Substitutions in a minibinder against a TfoX N-terminal domain-containing protein

The target is a TfoX N-terminal domain-containing protein from Alphaproteobacteria.

Target sequence: MPTPEQSQLCARIRNTLKTPHPVREVRMFGAIAFMVDERMVVAAHKNGDLLVRVDPQQSAALLCRDDTRQAEMGTGRAMGPGWLVAEGPLSEEQTAFWLGVAMTYHAQSGSSA

Starting minibinder: NFMNKKEVREAIEEFVEEYKEGGTDIHAFFFIAWISSESRLTVDELIKVAEEVAKKTKAVDAQ

This is the structural model for those sequences.
Amino acid sequence: MPTPEQSQLCARIRNTLKTPHPVREVRMFGAIAFMVDERMVVAAHKNGDLLVRVDPQQSAALLCRDDTRQAEMGTGRAMGPGWLVAEGPLSEEQTAFWLGVAMTYHAQSGSSA
Amino acid sequence: NFMNKKEVREAIEEFVEEYKEGGTDIHAFFFIAWISSESRLTVDELIKVAEEVAKKTKAVDAQ
């Protein structure tokens, strides 16, 4: 069951994510992942936080923001510099920012160039 | 660079043991997101494995 925080975030993501590429929403482990071209770009956690896949070379600059932390899996282990969490609640402006970051990286990695 | 299917399976099995000791949904989600970036398996394939693991640990359904 999605929480109110998660539902609101998902609605904002849908309204913000403007791409001609196929988008699919996948539910897993209390999160809703947004897959663009079958790759995860962002995910909405049930607590209202946003997981964002970013350019690893931009990670340190992005972490300077007040709303950002390094993603960790389990016992404090980091997922690496390409995975950040934007702490919710997110405004429409914050959502647009992070979606832009994620989609810029997606375009870089998805070009197959 | 990519983990092969055997390495992926082993990593998932190891995660399951850790998860049984006190894992949370957010940790499981992050693990799946991470391993999807390290392997050629599709997210759908990884979710199927994770769901089977979660049934044993009650991580996905919470009852």

All structures and effects described here were computed, and remain plausible predictions untested by experiment.

1. F30D was predicted to destabilize the complex. In the starting design, which served as the first template, F30 of binder helix 2 lay against target L51, A71, E72, M79 and V85. The mutant could not be placed reliably, but a short, charged side chain would probably be costly to bury among those mostly nonpolar residues.

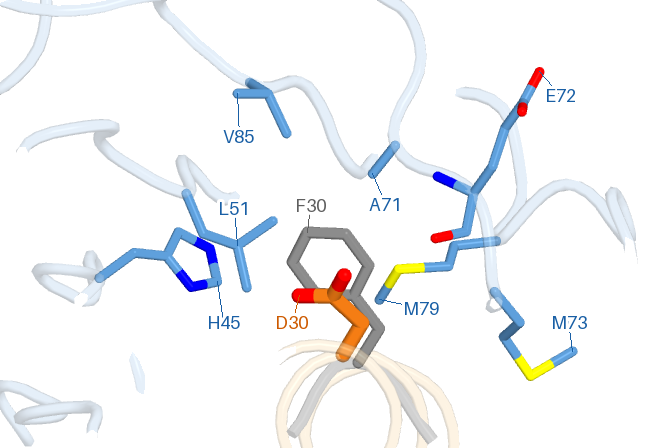
F30D near target L51, A71, E72, M79 and V85, with the old side chain in gray, the new one in orange and target residues in blue. Only one of the repeated predictions is pictured each time, with dashes for its possible hydrogen bonds; the text follows the consensus of the predictions, so the two can differ.

2. S37M, also in helix 2, was computed to be unfavorable. The template's small serine sat against target W83. Methionine may be too long for that space, although the mutant's position on the target was too uncertain to confirm a clash.

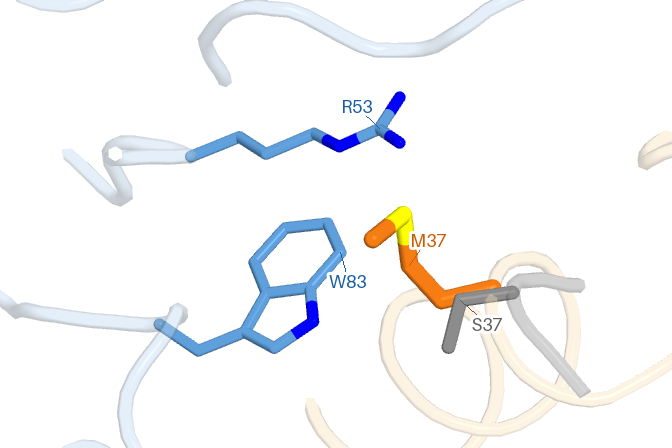
S37M beside target R53 and W83.

3. The mutant combining A28V, I47F and A59L was predicted to bind more weakly. Binder A28 had touched target F29, I47 in helix 3 had rested on target V26 and M28, and A59 had no lasting contact. Enlarging the two interface residues may have crowded the fit, but no dependable binding mode emerged and no single substitution could be blamed.

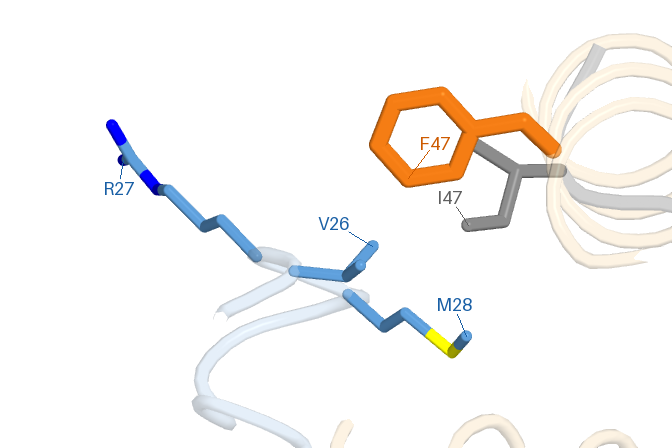
I47F with target V26, R27 and M28.

4. Together, A28W, W34M and I47W were predicted to destabilize the complex. This mutant put very large rings at binder positions 28 and 47 while removing the tryptophan that had covered target M73 and M79. Either crowding or lost coverage could have been responsible, and the modelled arrangement was too doubtful to distinguish them.

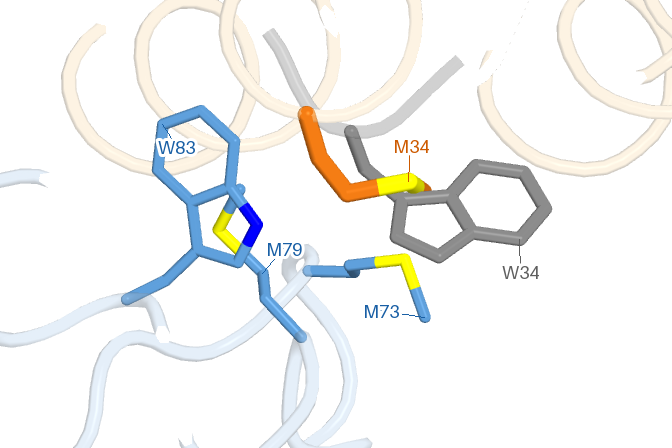
W34M with target M73, M79 and W83.

5. F30Q was predicted to bind much more tightly, and became the template. Glutamine kept the contacts with target L51 and M79, gave up A71 and V85, and hydrogen-bonded to H45 and the backbone of E72. Binder F29 also gained contact with target A33 and H45, while binder D25 lost its salt bridge to target K46. The site apparently suited a neutral amide that could reach polar partners, which phenylalanine cannot hydrogen-bond to, without the charge that aspartate carried.

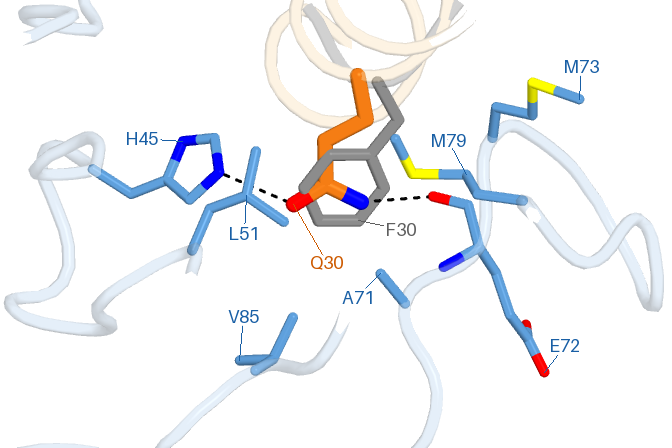
F30Q among target H45, L51, A71, E72, M79 and V85.

6. H27R was computed to be unfavorable relative to the new template. Arginine kept the histidine's contacts with target M73 and G74 and added a salt bridge to E72, while binder E18 picked up G74 and T75. These gains did not explain the result, though an exposed salt bridge often contributes little because water competes for both charges.

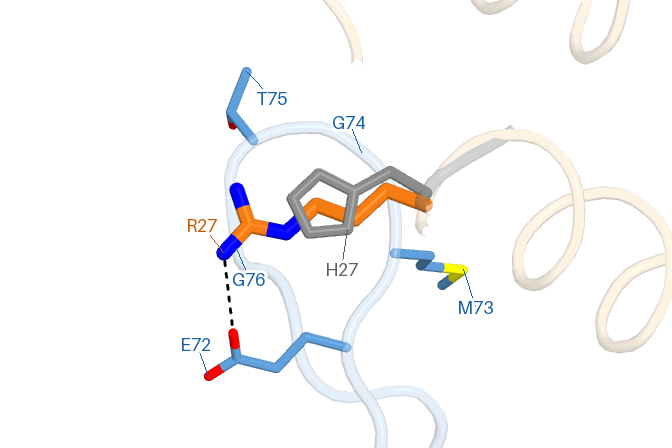
H27R along target E72, M73, G74, T75 and G76.

7. Weaker binding was predicted for E18L, F29Y and F31I in combination. In binder helix 1, L18 touched target G74 in place of the glutamate's salt bridge to R77. Binder Y29 lacked the phenylalanine's contacts with target F29, A33 and M40, while I31 kept M73 and added M79. Binder Q30 also lost its hydrogen bond to target H45. The lost polar interactions were plausible causes, but this mutant could not separate the substitutions.

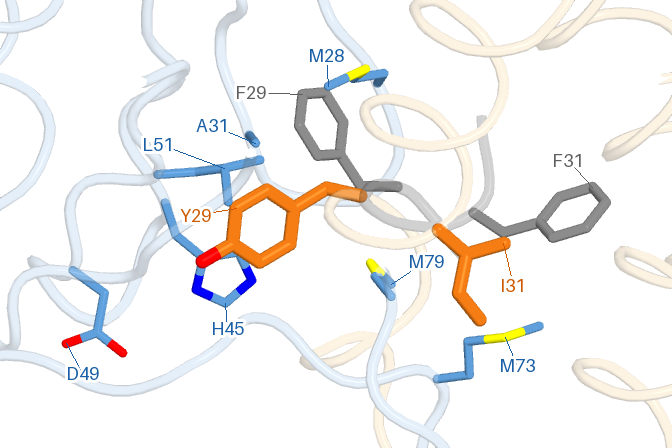
F29Y and F31I with target M28, A31, H45, L51, M73 and M79.

8. D44W was predicted to destabilize the complex severely. The helix 3 aspartate had formed a salt bridge with R24 on a target strand, whereas tryptophan found no stable partner. That suggested an important charge pair, although introducing a bulky ring may have carried its own cost.

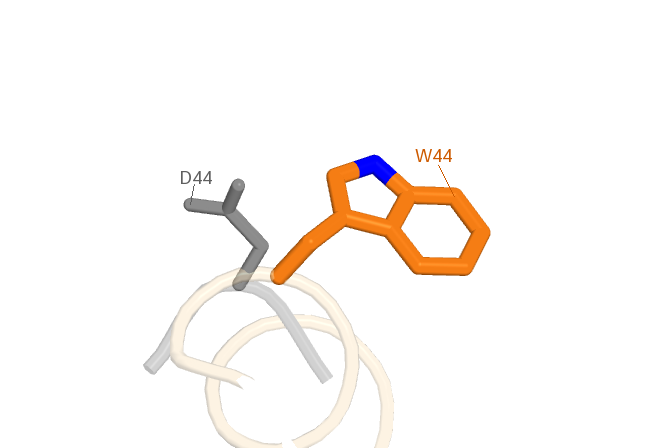
D44W with the old binder overlaid on the new pose, and no target residue near enough to be drawn.

9. For Q30K, the prediction was much weaker binding. The glutamine had hydrogen-bonded to target H45 and the E72 backbone, and no trustworthy placement was found with lysine. Lysine can donate hydrogen bonds but cannot accept them, and it brings a charge next to target L51 and M79. Taken with F30D, this suggested that the site disfavored either charge.

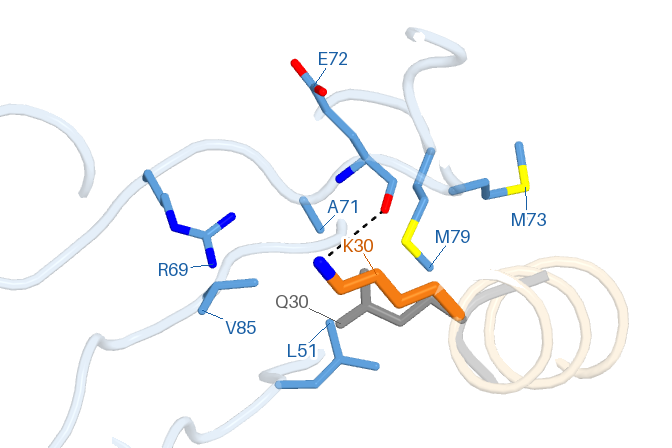
Q30K near target L51, A71, E72, M73 and M79.

10. F31Y was computed to be strongly favorable, and this mutant took over as the template. Both rings lay against target M73, and the new hydroxyl had no evident partner. Elsewhere, binder S37 gained a hydrogen bond to target W83, Q30 reached target M73 and I32 reached target F29. Binder I26 and Q30 lost packing against target H45, as did I47 against target M28. A small shift of the binder may have helped, but the local contacts did not account for so large an effect.

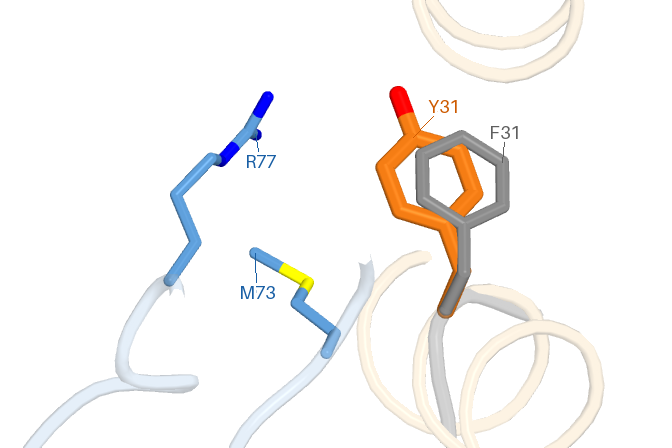
F31Y beside target M73 and R77.

11. E14K, Y31F and A54E were jointly predicted to stabilize the complex further, and all were carried into the template. Binder K14 replaced a salt bridge to target R77 with a nearby like charge. The restored F31 still touched target M73, and E54 touched target F29 as alanine had. Binder E18 gained packing against target R77, and I26 and Q30 regained it against H45. Those adjustments may have outweighed the repulsion, but no substitution could be credited individually.

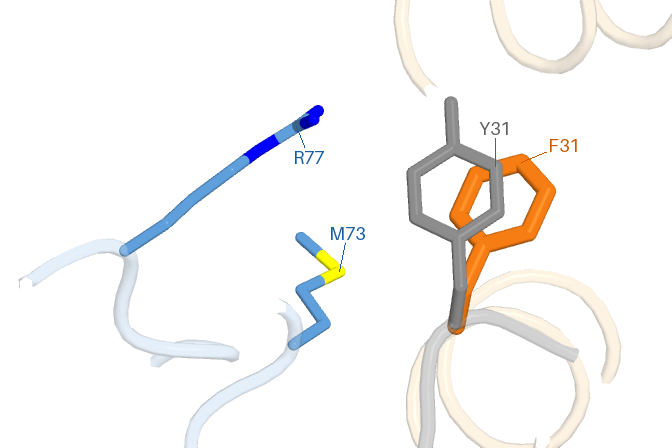
Y31F beside target M73 and R77.

12. L46Q left predicted binding about the same, so the template was kept. The helix 3 leucine had only grazed target M28, M35 and M40. Glutamine instead hydrogen-bonded to the backbone of target E38, and binder S36 bonded to the backbone of target M40. Trading marginal nonpolar contact for these bonds apparently came out even.

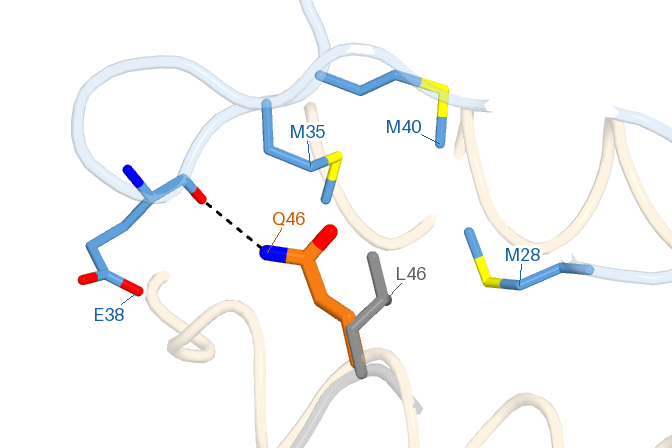
L46Q near target M28, M35, E38 and M40.

13. F29Y on its own was predicted to destabilize the complex. Binder F29 had sat among target M28, A31, A33, M40, A43, H45 and L51. Tyrosine gained target F29 but lost A33 and M40, and binder Q30 lost its hydrogen bond to H45, as it had in mutant 7. The hydroxyl probably fitted poorly in this largely nonpolar pocket, shifting the ring and disturbing the neighboring glutamine.

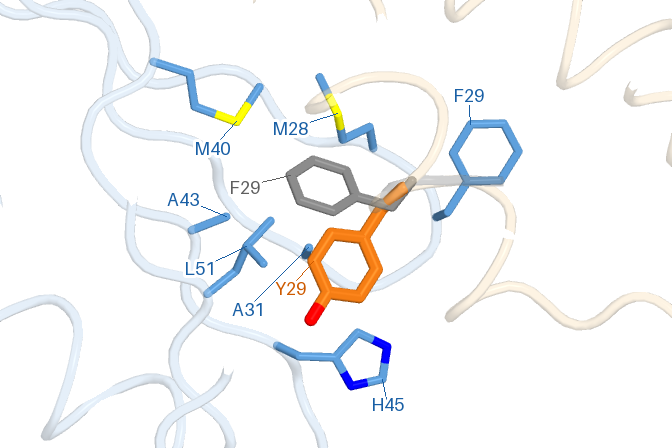
F29Y among target M28, F29, A31, M40, A43, H45 and L51.

14. K14Y was computed to be essentially neutral and was not carried forward. Tyrosine lay against target R77, removing the lysine's like-charge pairing. Since that brought no clear benefit, the repulsion had probably been mild, as might be expected between flexible side chains at the edge of an interface.

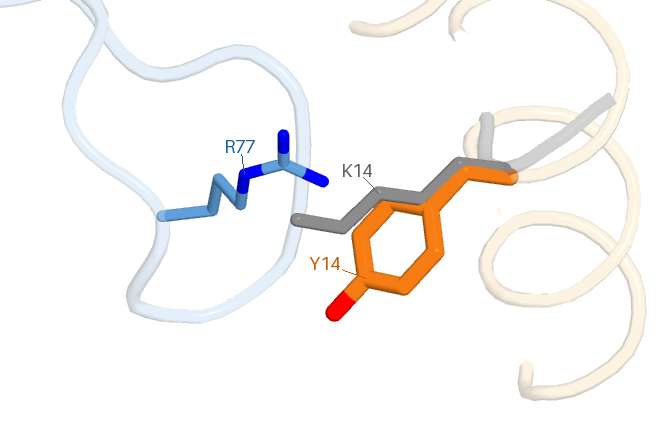
K14Y next to target R77.

15. With K14E, D25E and I32L together, predicted binding was nearly unchanged, and the template stayed. Binder E14 regained its salt bridge to target R77, but E18 lost its own and moved toward target T75 and G76. Binder E25 kept contact with target F29 and added a salt bridge to K46, while L32 touched target M28 and F29 as isoleucine had. R77 seemed simply to have swapped partners, though offsetting effects among the substitutions could not be excluded.

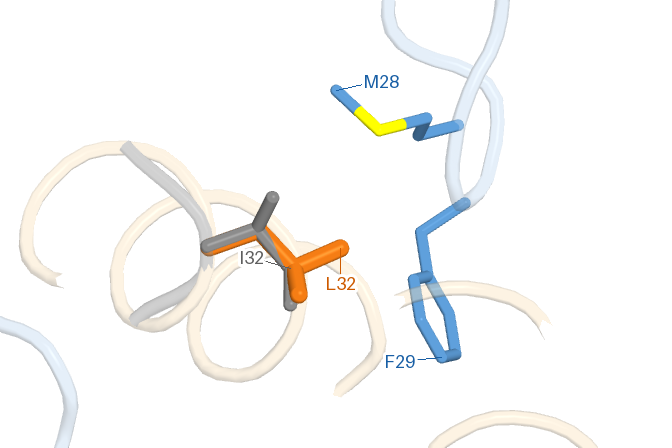
I32L against target M28 and F29.

16. F29L was predicted to neither stabilize nor destabilize the complex appreciably, and was not adopted. Leucine kept target M28, A31 and H45 and added target F29, but did not reach A33, M40, A43 or L51. Unlike tyrosine, it left the hydrogen bonds of binder Q30 intact. Nonpolar character therefore seemed to matter more here than an aromatic ring or complete filling of the pocket.

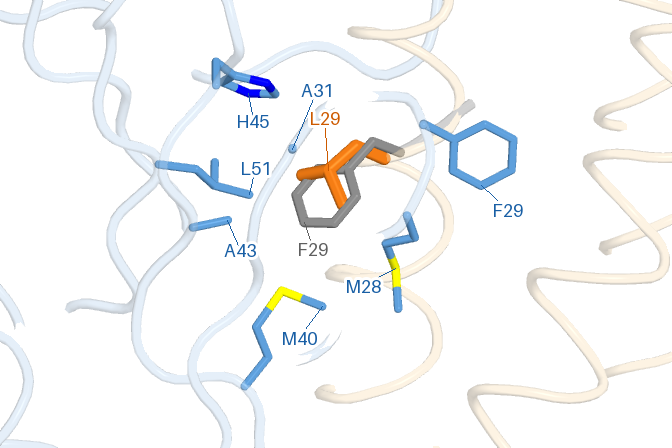
F29L among target M28, F29, A31, M40, A43, H45 and L51.

17. I32F was computed to be unfavorable. Phenylalanine met target M28 and F29 just as isoleucine had, while binder L46 gained contact with target M28 and E18 lost packing against target R77. The contacts offered no clear explanation, although the rigid ring may have fitted less comfortably than an aliphatic side chain.

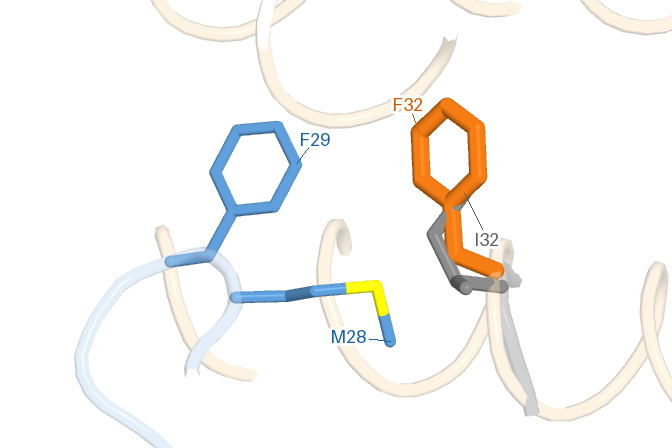
I32F against target M28 and F29.

18. R40A made no real difference to predicted binding, and the template was retained. This binder loop arginine had no persistent target contact, and alanine only brushed target R39, so there was probably little to lose or gain.

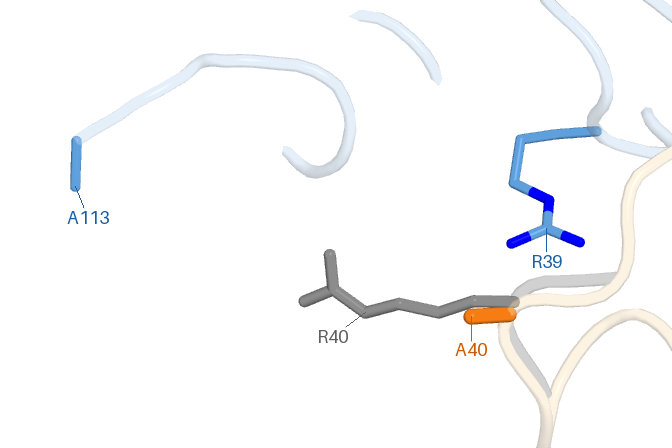
R40A near target R39 and A113.

The best design overall was mutant 11, which differed from the start by E14K, F30Q and A54E. It had a confidently modelled interface and was predicted to bind much more tightly than the starting design.

Final sequence: NFMNKKEVREAIEKFVEEYKEGGTDIHAFQFIAWISSESRLTVDELIKVAEEVEKKTKAVDAQ

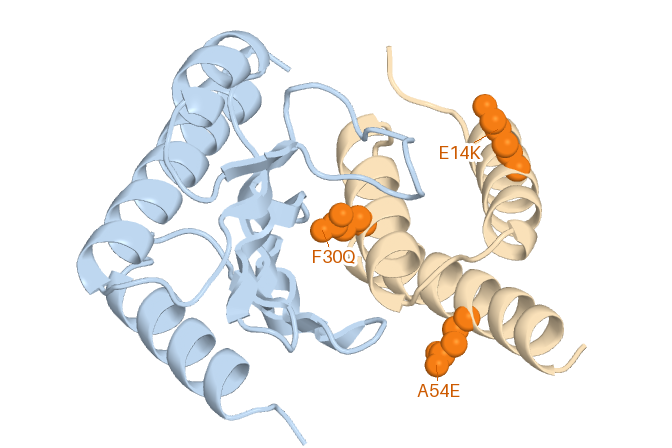
The whole final complex, with the target in pale blue, the binder in pale orange and side chains that differ from the start as orange spheres.

The predictions favored an interface centered on binder helix 2. Position 30 did best as glutamine, hydrogen-bonding to target H45 and the E72 backbone, and poorly with aspartate or lysine. Position 29 needed a nonpolar side chain for the pocket around target M28, A31 and H45, accepting phenylalanine or leucine but not tyrosine. Binder F31 and W34 covered the target's M73 and M79 patch. Tyrosine at 31 was strongly favorable alone, so its absence from the final design was no evidence against it. Position 32 favored an aliphatic residue over phenylalanine, position 37 favored serine over methionine beside target W83, and position 27 favored histidine over arginine.

On helix 3, the predictions favored keeping D44 paired with target R24 rather than placing tryptophan there. They also argued for caution with larger residues at binder positions 28 and 47, although these were tested only in combinations. Positions 14, 40 and 46 tolerated the alternatives tried, and extra salt bridges at the rim brought no dependable gain. The main things to avoid were a charge at 30, a hydroxyl at 29 and added bulk at 32, 37 or 44.